# Minibinder design against endoribonuclease YbeY

The target was YbeY, an endoribonuclease from a Gammaproteobacteria bacterium, and the binder was a 65-residue minibinder.

Target sequence: MLRPPTVDIQWVADRTCLDVSDDDIVEWINACSIETGQTNMEVAVRIVDENEIADLNRQYRDKSSPTNVLSFDNGALDESGKVLLGDIVICASVVSDEAEKQGKLASAHFAHMLVHGFLHLSGHDHLDELDAKKMEAVEVKILGVIGITDPYIENNG

Starting binder: MPKSFKDKAFEAVKELFKELYEIADEYLEENGLDSPENKKRAEKTLNRAMLLSFMAVQDVDRALN

In silico complex, binder last:
């Protein structure tokens, strides 16, 4: 029997701009788990402000600008055999600003960034642009399951 | 100007983990445990511990300000 994922959620930024609940995040991670077959795992999700993600970006990527999402993969097992998949760090204000500029709901854009971050944690060291297209296809499939329109379709219009 | 709590604490975290990475590498080599898999596991574990330490610094900084 598959075990549901453990989702550790930390809100350290103002959440009112996103219109996203803890239940939403758990639902979206569950959808990622099912689609990728990543079961019996834990993922940490931390929602931060621009200052925190810029600090992390500087420490780990040598970049001082804010970004929308950072992913830190792991793979360690706990005593029960559960895998710590890793940490996803999402900047609330960057996501909200991007959603506004793209004419999307902030919640939909956040879900897309969460799914994107999850797939990075669950991915392997794989190829170039073919792997990017596979990842986008999986993203679109997961987003469709949770009722979110394909984020890539507008650019083809 | 004196460094802020956050600046000093980030430097301390980096210095600590620089030493811990070196200790882990030396331990693995000295004991014949330095397979690529073990090196990767040790690195990944220490990477997350450092990440959590940076996050703790941010949390403390918020509480002080």
């Amino acid at each position: 029997m598959l075990r549901p994922p453990t989702v550790d959620i930390q809100w350290v930024a103002d959440r009112t701009c996103l219109d996203v609940s803890d239940d939403d995040i758990v639902e979206w991670i569950n959808a990622c788990s099912i689609e990728t077959g990543q079961t019996n795992m834990e993922v940490a999700v931390r929602i931060v402000d621009e200052n925190e993600i810029a600090d992390l970006n500087r420490q780990y990527r040598d970049k001082s600008s804010p970004t929308n999402v950072l992913s830190f993969d792991n793979g360690a097992l706990d005593e029960s055999g559960k895998v710590l998949l890793g940490d996803i760090v999402i900047c609330a204000s960057v996501v909200s600003d991007e959603a506004e500029k793209q004419g999307k709901l902030a919640s939909a854009h956040f879900a897309h960034m969460l799914v994107h971050g999850f797939l990075h944690l669950s991915g392997h060291d794989h190829l170039d642009e073919l792997d990017a297209k596979k990842m986008e296809a999986v993203e679109v499939k997961i987003l469709g399951v949770i009722g979110i329109t394909d984020p890539y379709i507008e650019n083809n219009g | 100007m004196p460094k802020s709590f956050k600046d000093k604490a980030f430097e301390a975290v980096k210095e600590l983990f620089k030493e811990l990475y070196e200790i882990a590498d030396e331990y693995l080599e000295e004991n014949g445990l330095d397979s690529p898999e073990n090196k990767k596991r040790a690195e990944k574990t220490l990477n997350r511990a450092m990440l959590l330490s940076f996050m703790a610094v941010q949390d403390v900084d918020r509480a002080l300000n």

The site spanned a target helix (including E52, D55, L56, Q59 and Y60), neighboring strands (including R46, F72, L84, D87 and V89) and loop residues V12, D49 and N74. The binder met it mainly with its second helix.

All structures and binding outcomes were computed, not measured. Each candidate was built on and compared with the template, meaning the best design up to that point.

## 1. Positions 7 and 55

With D to E at position 7 and M to F at position 55, the candidate was predicted to bind more avidly and became the template. Binder M55 had rested against target R46, and the phenyl ring additionally reached target L56 and V89. Position 7, in the first helix, made no steady contact either way. Fuller nonpolar packing was the likelier cause, although the edits were not separated.

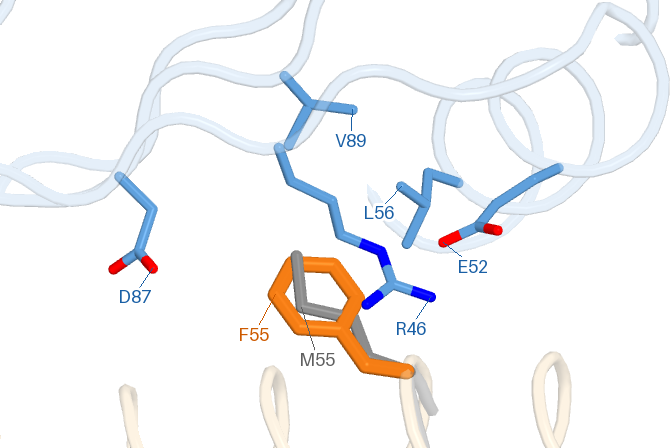
M to F at position 55 near target R46, L56 and V89, with the old side chain gray, the new one orange and target residues blue. Only one of the repeated predictions is pictured each time, with dashes for its possible hydrogen bonds; the discussion ignores those that don't recur across predictions.

## 2. Positions 48 and 51

R to N at position 48 and L to W at position 51 sent predicted affinity sharply down. Binder R48 had lain against target L84 and formed a salt bridge with D87, while binder L51 touched target Y60, F72 and D87. The candidate had no reliable docking arrangement. Asparagine lacked the charge and reach for that bridge, and tryptophan may have crowded the leucine's space.

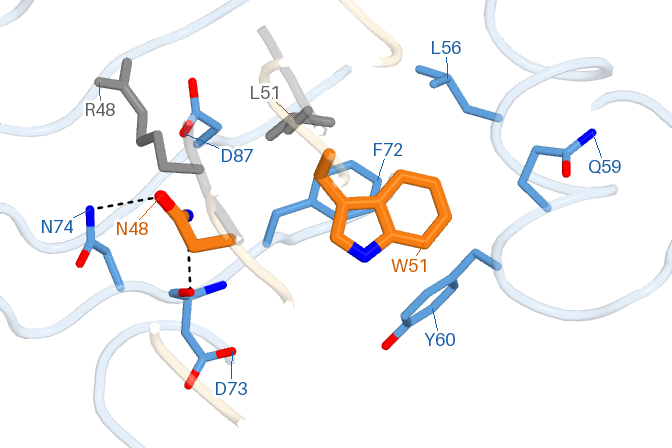
R to N at position 48 and L to W at position 51, with target Y60, F72 and D87.

## 3. Positions 10 and 55

The computed verdict on F to K at position 10 and F to E at position 55 was a severely impaired binder. In the template, binder F10 met target D55 and Q59, and binder F55 covered target R46, L56 and V89. No convincing complex emerged. Glutamate might have paired with target R46, but probably suited the nonpolar L56 and V89 poorly.

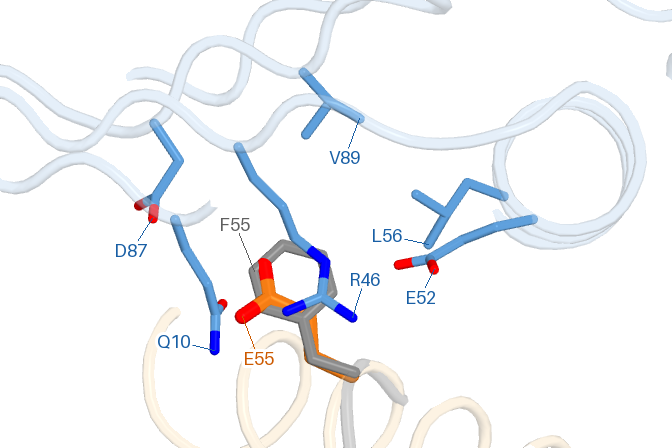
F to E at position 55, laid onto the template's pose, with target R46, L56 and V89.

## 4. Positions 44 and 51

K to Y at position 44 and L to M at position 51 greatly weakened predicted affinity. Binder K44 had lain along target N74, hydrogen bonding with it, and binder L51 had sat against target Y60, F72 and D87. The candidate could not be placed with confidence. A rigid ring may have fitted beside N74 badly, or flexible methionine may have filled the leucine's space less well.

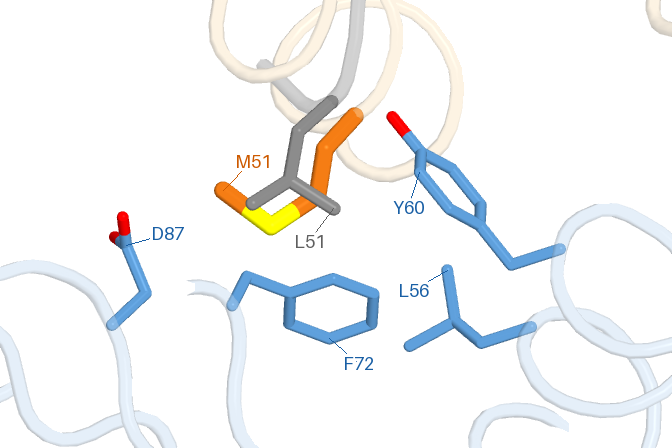
L to M at position 51 among target L56, Y60, F72 and D87.

## 5. Positions 6 and 58

K to I at position 6 and Q to R at position 58 were expected to weaken the complex substantially. Target D55 had received a salt bridge from binder K6 and a hydrogen bond from binder Q58, which also touched target E52. Isoleucine could not supply the bridge. Arginine matched the local negative charge but may have been too long, though the uncertain binding mode left this open.

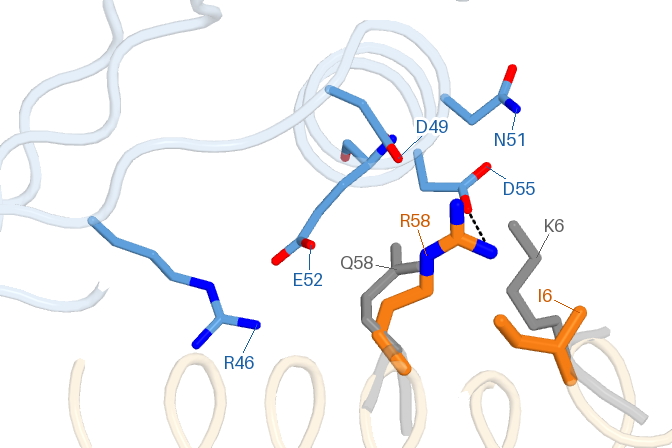
K to I at position 6 and Q to R at position 58, with target E52 and D55.

## 6. Positions 10 and 11

Carrying F to A at position 10 and E to D at position 11, this candidate was predicted to bind more tightly and replaced the template. Binder F10 had packed against target D55 and Q59, whereas alanine only grazed Q59. Position 11 had no lasting contact before or after. Binder K44 gained contact with target A76 but lost a hydrogen bond to the N74 backbone. These changes did not readily explain the gain, but the ring at position 10 appeared dispensable.

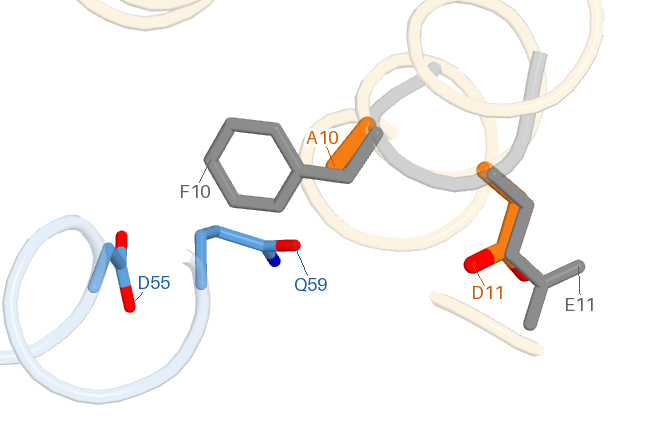
F to A at position 10 and E to D at position 11, with target D55 and Q59.

## 7. Positions 44, 59 and 62

K to W at position 44, D to Y at position 59 and R to V at position 62 brought a steep drop in predicted affinity. Binder K44 had contacted target N74 and A76. Binder D59 had formed a salt bridge with target R46, and binder R62 with target D49 and E52. No trustworthy complex remained. Removing the charges behind those bridges was a plausible cause, as was tryptophan's bulk.

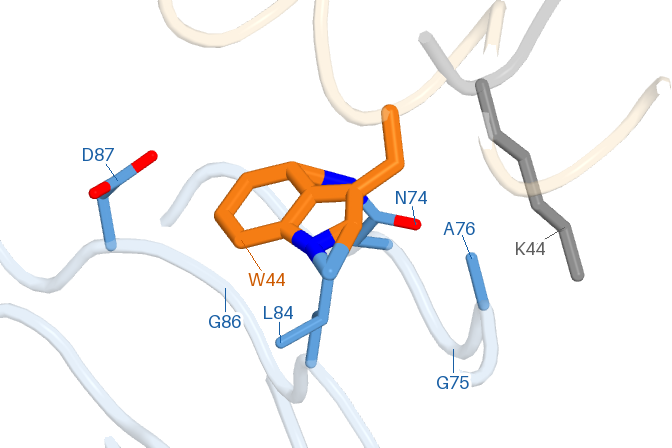
K to W at position 44 beside target N74, G75 and A76.

## 8. Positions 6, 48 and 50

K to R at position 6, R to K at position 48 and M to V at position 50 gave an impaired binder in the prediction. Binder K48 preserved the contact with target L84 and the salt bridge to D87. However, binder R6 lost the bridge to target D55 and only brushed N51, and the shorter V50 scarcely reached target Y60, which methionine had packed against. Those losses seemed the likelier causes.

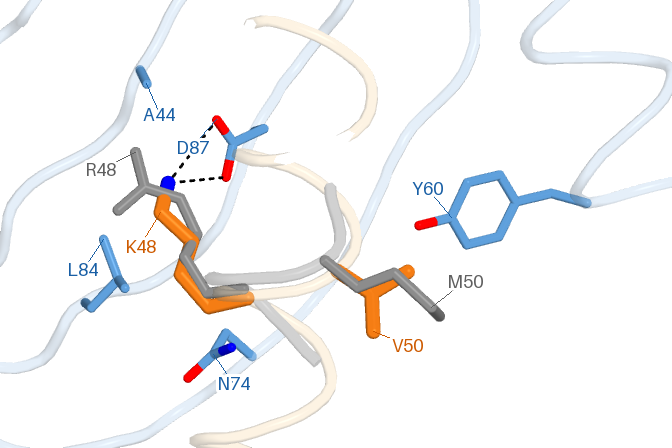
R to K at position 48 and M to V at position 50, with target Y60, L84 and D87.

## 9. Positions 54 and 58

F to I at position 54 and Q to E at position 58 markedly reduced modelled affinity. Binder F54 had lain against target Q59 and Y60, but isoleucine made only glancing contact with L56 and Y60. Binder E58 lost glutamine's hydrogen bond to target D55 and put negative charge beside both E52 and D55. Poorer packing and repulsion probably combined.

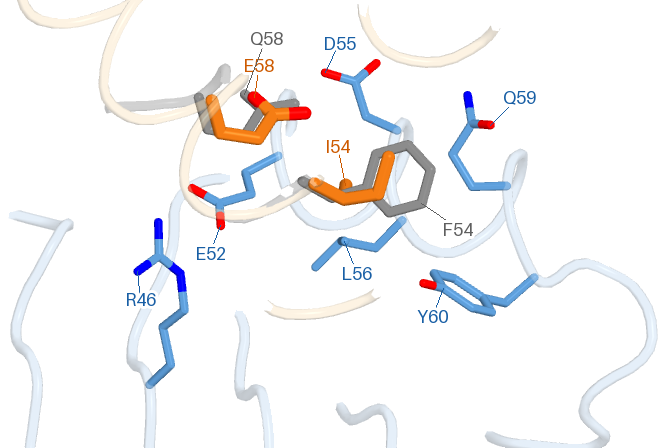
F to I at position 54 and Q to E at position 58, with target E52, D55, Q59 and Y60.

## 10. Positions 14 and 54

K to L at position 14 and F to R at position 54 were expected to destabilize the complex severely. Binder K14, in the first helix, had only skimmed target Q59, while binder F54 packed against target Q59 and Y60. The candidate found no dependable placement. Trading the ring for a flexible, charged chain was the stronger suspect, since position 54 had contributed more contact.

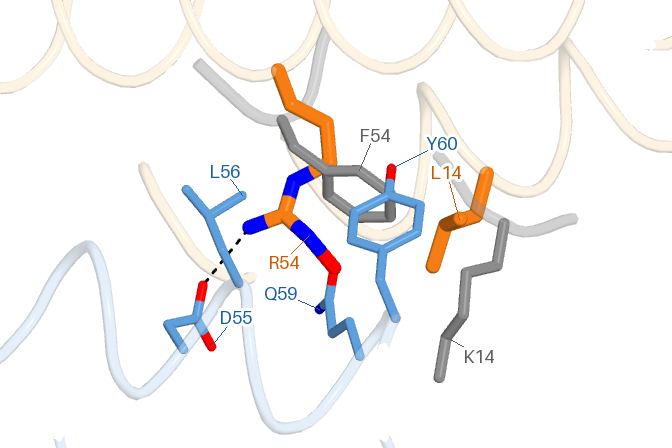
K to L at position 14 and F to R at position 54, with target Q59 and Y60.

## 11. Positions 54, 55 and 58

With F to Y at positions 54 and 55 and Q to H at position 58, the candidate was predicted to bind more avidly and became the template. Binder Y54 kept its packing and added a hydrogen bond to target Q59. Binder Y55 stayed against target R46 and V89, gave up L56 and hydrogen bonded to D87. Binder H58 retained the hydrogen bond to target D55 and packed against it as well as E52. Rings with polar groups seemed to suit this partly polar surface, though no edit could be credited alone.

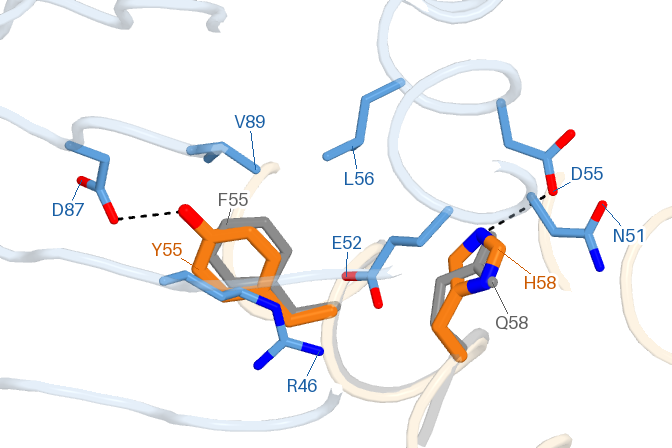
F to Y at position 55 and Q to H at position 58, with target R46, E52, D55, D87 and V89.

## 12. Positions 54, 55 and 58

Predicted affinity fell sharply with Y to F at position 54, Y to Q at position 55 and H to S at position 58. The hydrogen bonds to target Q59, D87 and D55 all disappeared. Binder F54 still packed as tyrosine had, but binder Q55 touched only target R46, and binder S58 only target E52. Binder L51 also lost target Y60. The smaller polar side chains apparently could not replace the rings.

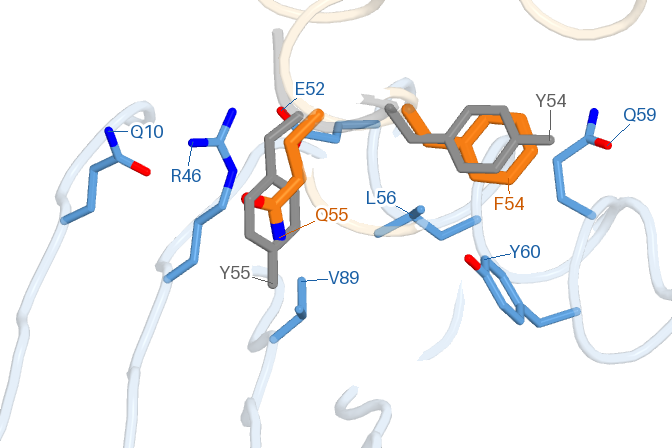
Y to F at position 54 and Y to Q at position 55, with target R46, Q59, Y60 and V89.

## 13. Positions 14 and 55

For K to R at position 14 and Y to R at position 55, the computed verdict was a much poorer binder. Binder K14 had made no persistent contact, whereas binder Y55 had engaged target R46, V89 and D87. No credible complex was found. Arginine at position 55 would have brought positive charge beside target R46 and removed the ring from V89, making it the likelier cause.

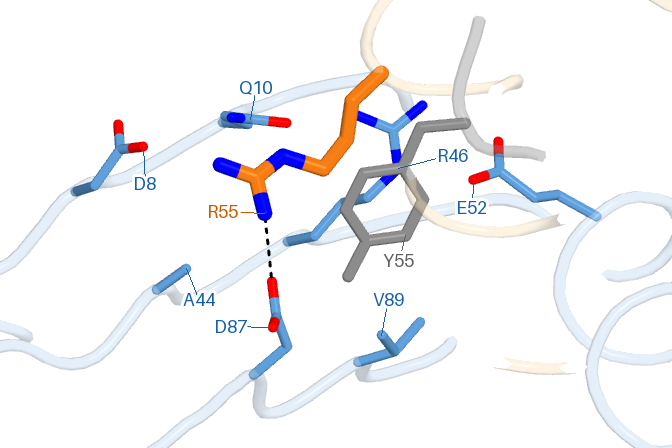
Y to R at position 55 near target R46, D87 and V89.

## 14. Positions 6, 48 and 59

K to Y at position 6, R to L at position 48 and D to E at position 59 weakened predicted affinity greatly. These binder positions had formed salt bridges with target D55, D87 and R46, respectively. Tyrosine and leucine removed the positive charges, while glutamate kept its charge on a longer chain. With no well-defined complex to inspect, lost charge pairing remained only a likely explanation.

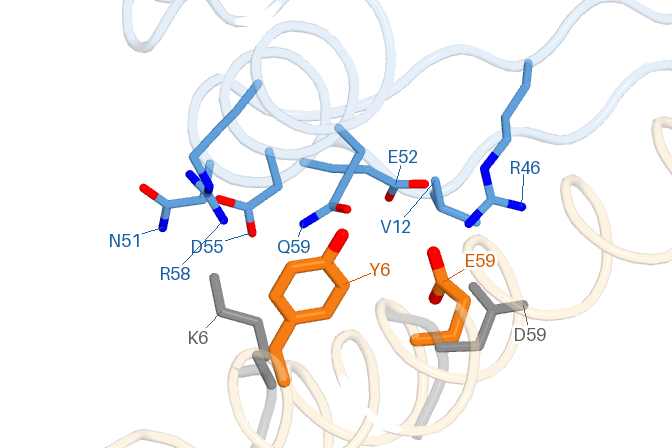
K to Y at position 6 and D to E at position 59, laid onto the template's pose, with target R46 and D55.

## 15. Positions 54 and 58

Y to F at position 54 and H to F at position 58 were expected to weaken the complex. Both rings still packed, and binder F58 even reached target L56, but the hydrogen bonds to target Q59 and D55 were gone. Binder D59 also came close to the like-charged target E52. The result suggested that packing alone did not make up for the polar groups.

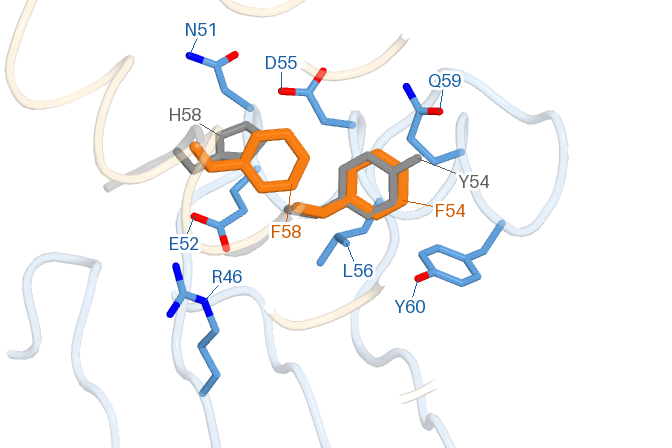
Y to F at position 54 and H to F at position 58, with target E52, D55, L56 and Q59.

## 16. Positions 51 and 54

With L to M at position 51 and Y to M at position 54, the candidate was predicted to bind far less avidly. Both binder positions lost target Y60 and touched L56 instead, and position 54 lost its hydrogen bond to target Q59. Binder K6 lost its bridge to target D55, and binder K44 moved from target N74 to D73. The methionines may have let the binder shift, and new first-helix contacts with target Q59 did not compensate.

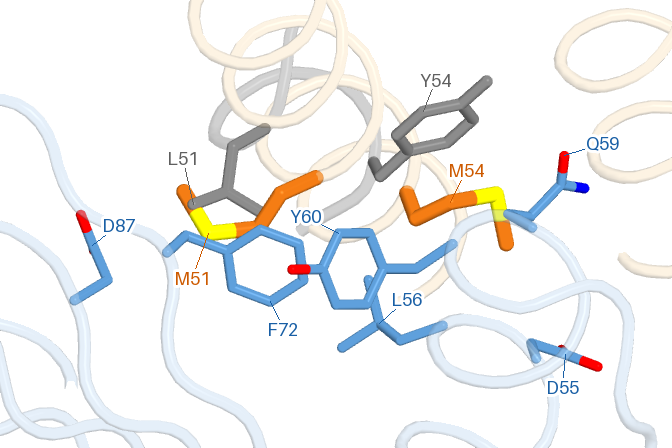
L to M at position 51 and Y to M at position 54, with target L56, Q59, Y60 and F72.

## The best design

Candidate 11 was the best overall, with a confidently modelled interface and far stronger predicted binding than the start. It carried E7, A10, D11, Y54, Y55 and H58 in place of the starting residues.

Final binder: MPKSFKEKAADAVKELFKELYEIADEYLEENGLDSPENKKRAEKTLNRAMLLSYYAVHDVDRALN

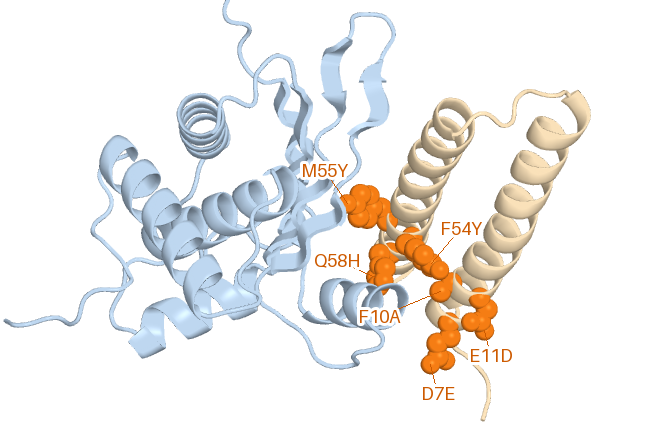
The final complex, with the target pale blue, the binder pale orange and side chains that differ from the start as orange spheres.

## What the target wanted

The predictions favored rings with hydrogen-bonding groups on the binder's second helix: Y54 against target Q59 and Y60, Y55 between target R46, V89 and D87, and H58 against target E52 and D55. Beside them, binder M50 and L51 supplied nonpolar packing on target Y60, with L51 also reaching F72.

Around this core, they favored keeping the salt bridges from binder K6 to target D55, binder R48 to target D87, binder D59 to target R46, and binder R62 to target D49 and E52. Binder K44 lay along target N74 to A76, and alanine sufficed at binder position 10.

The predictions went against candidates with nonaromatic replacements at binder position 54, charged or small polar residues at 55, an acid at 58, methionine or tryptophan at 51, aromatics at 44, or uncharged residues in place of the salt bridge partners. Since every candidate combined edits, these preferences were inferences from groups of changes.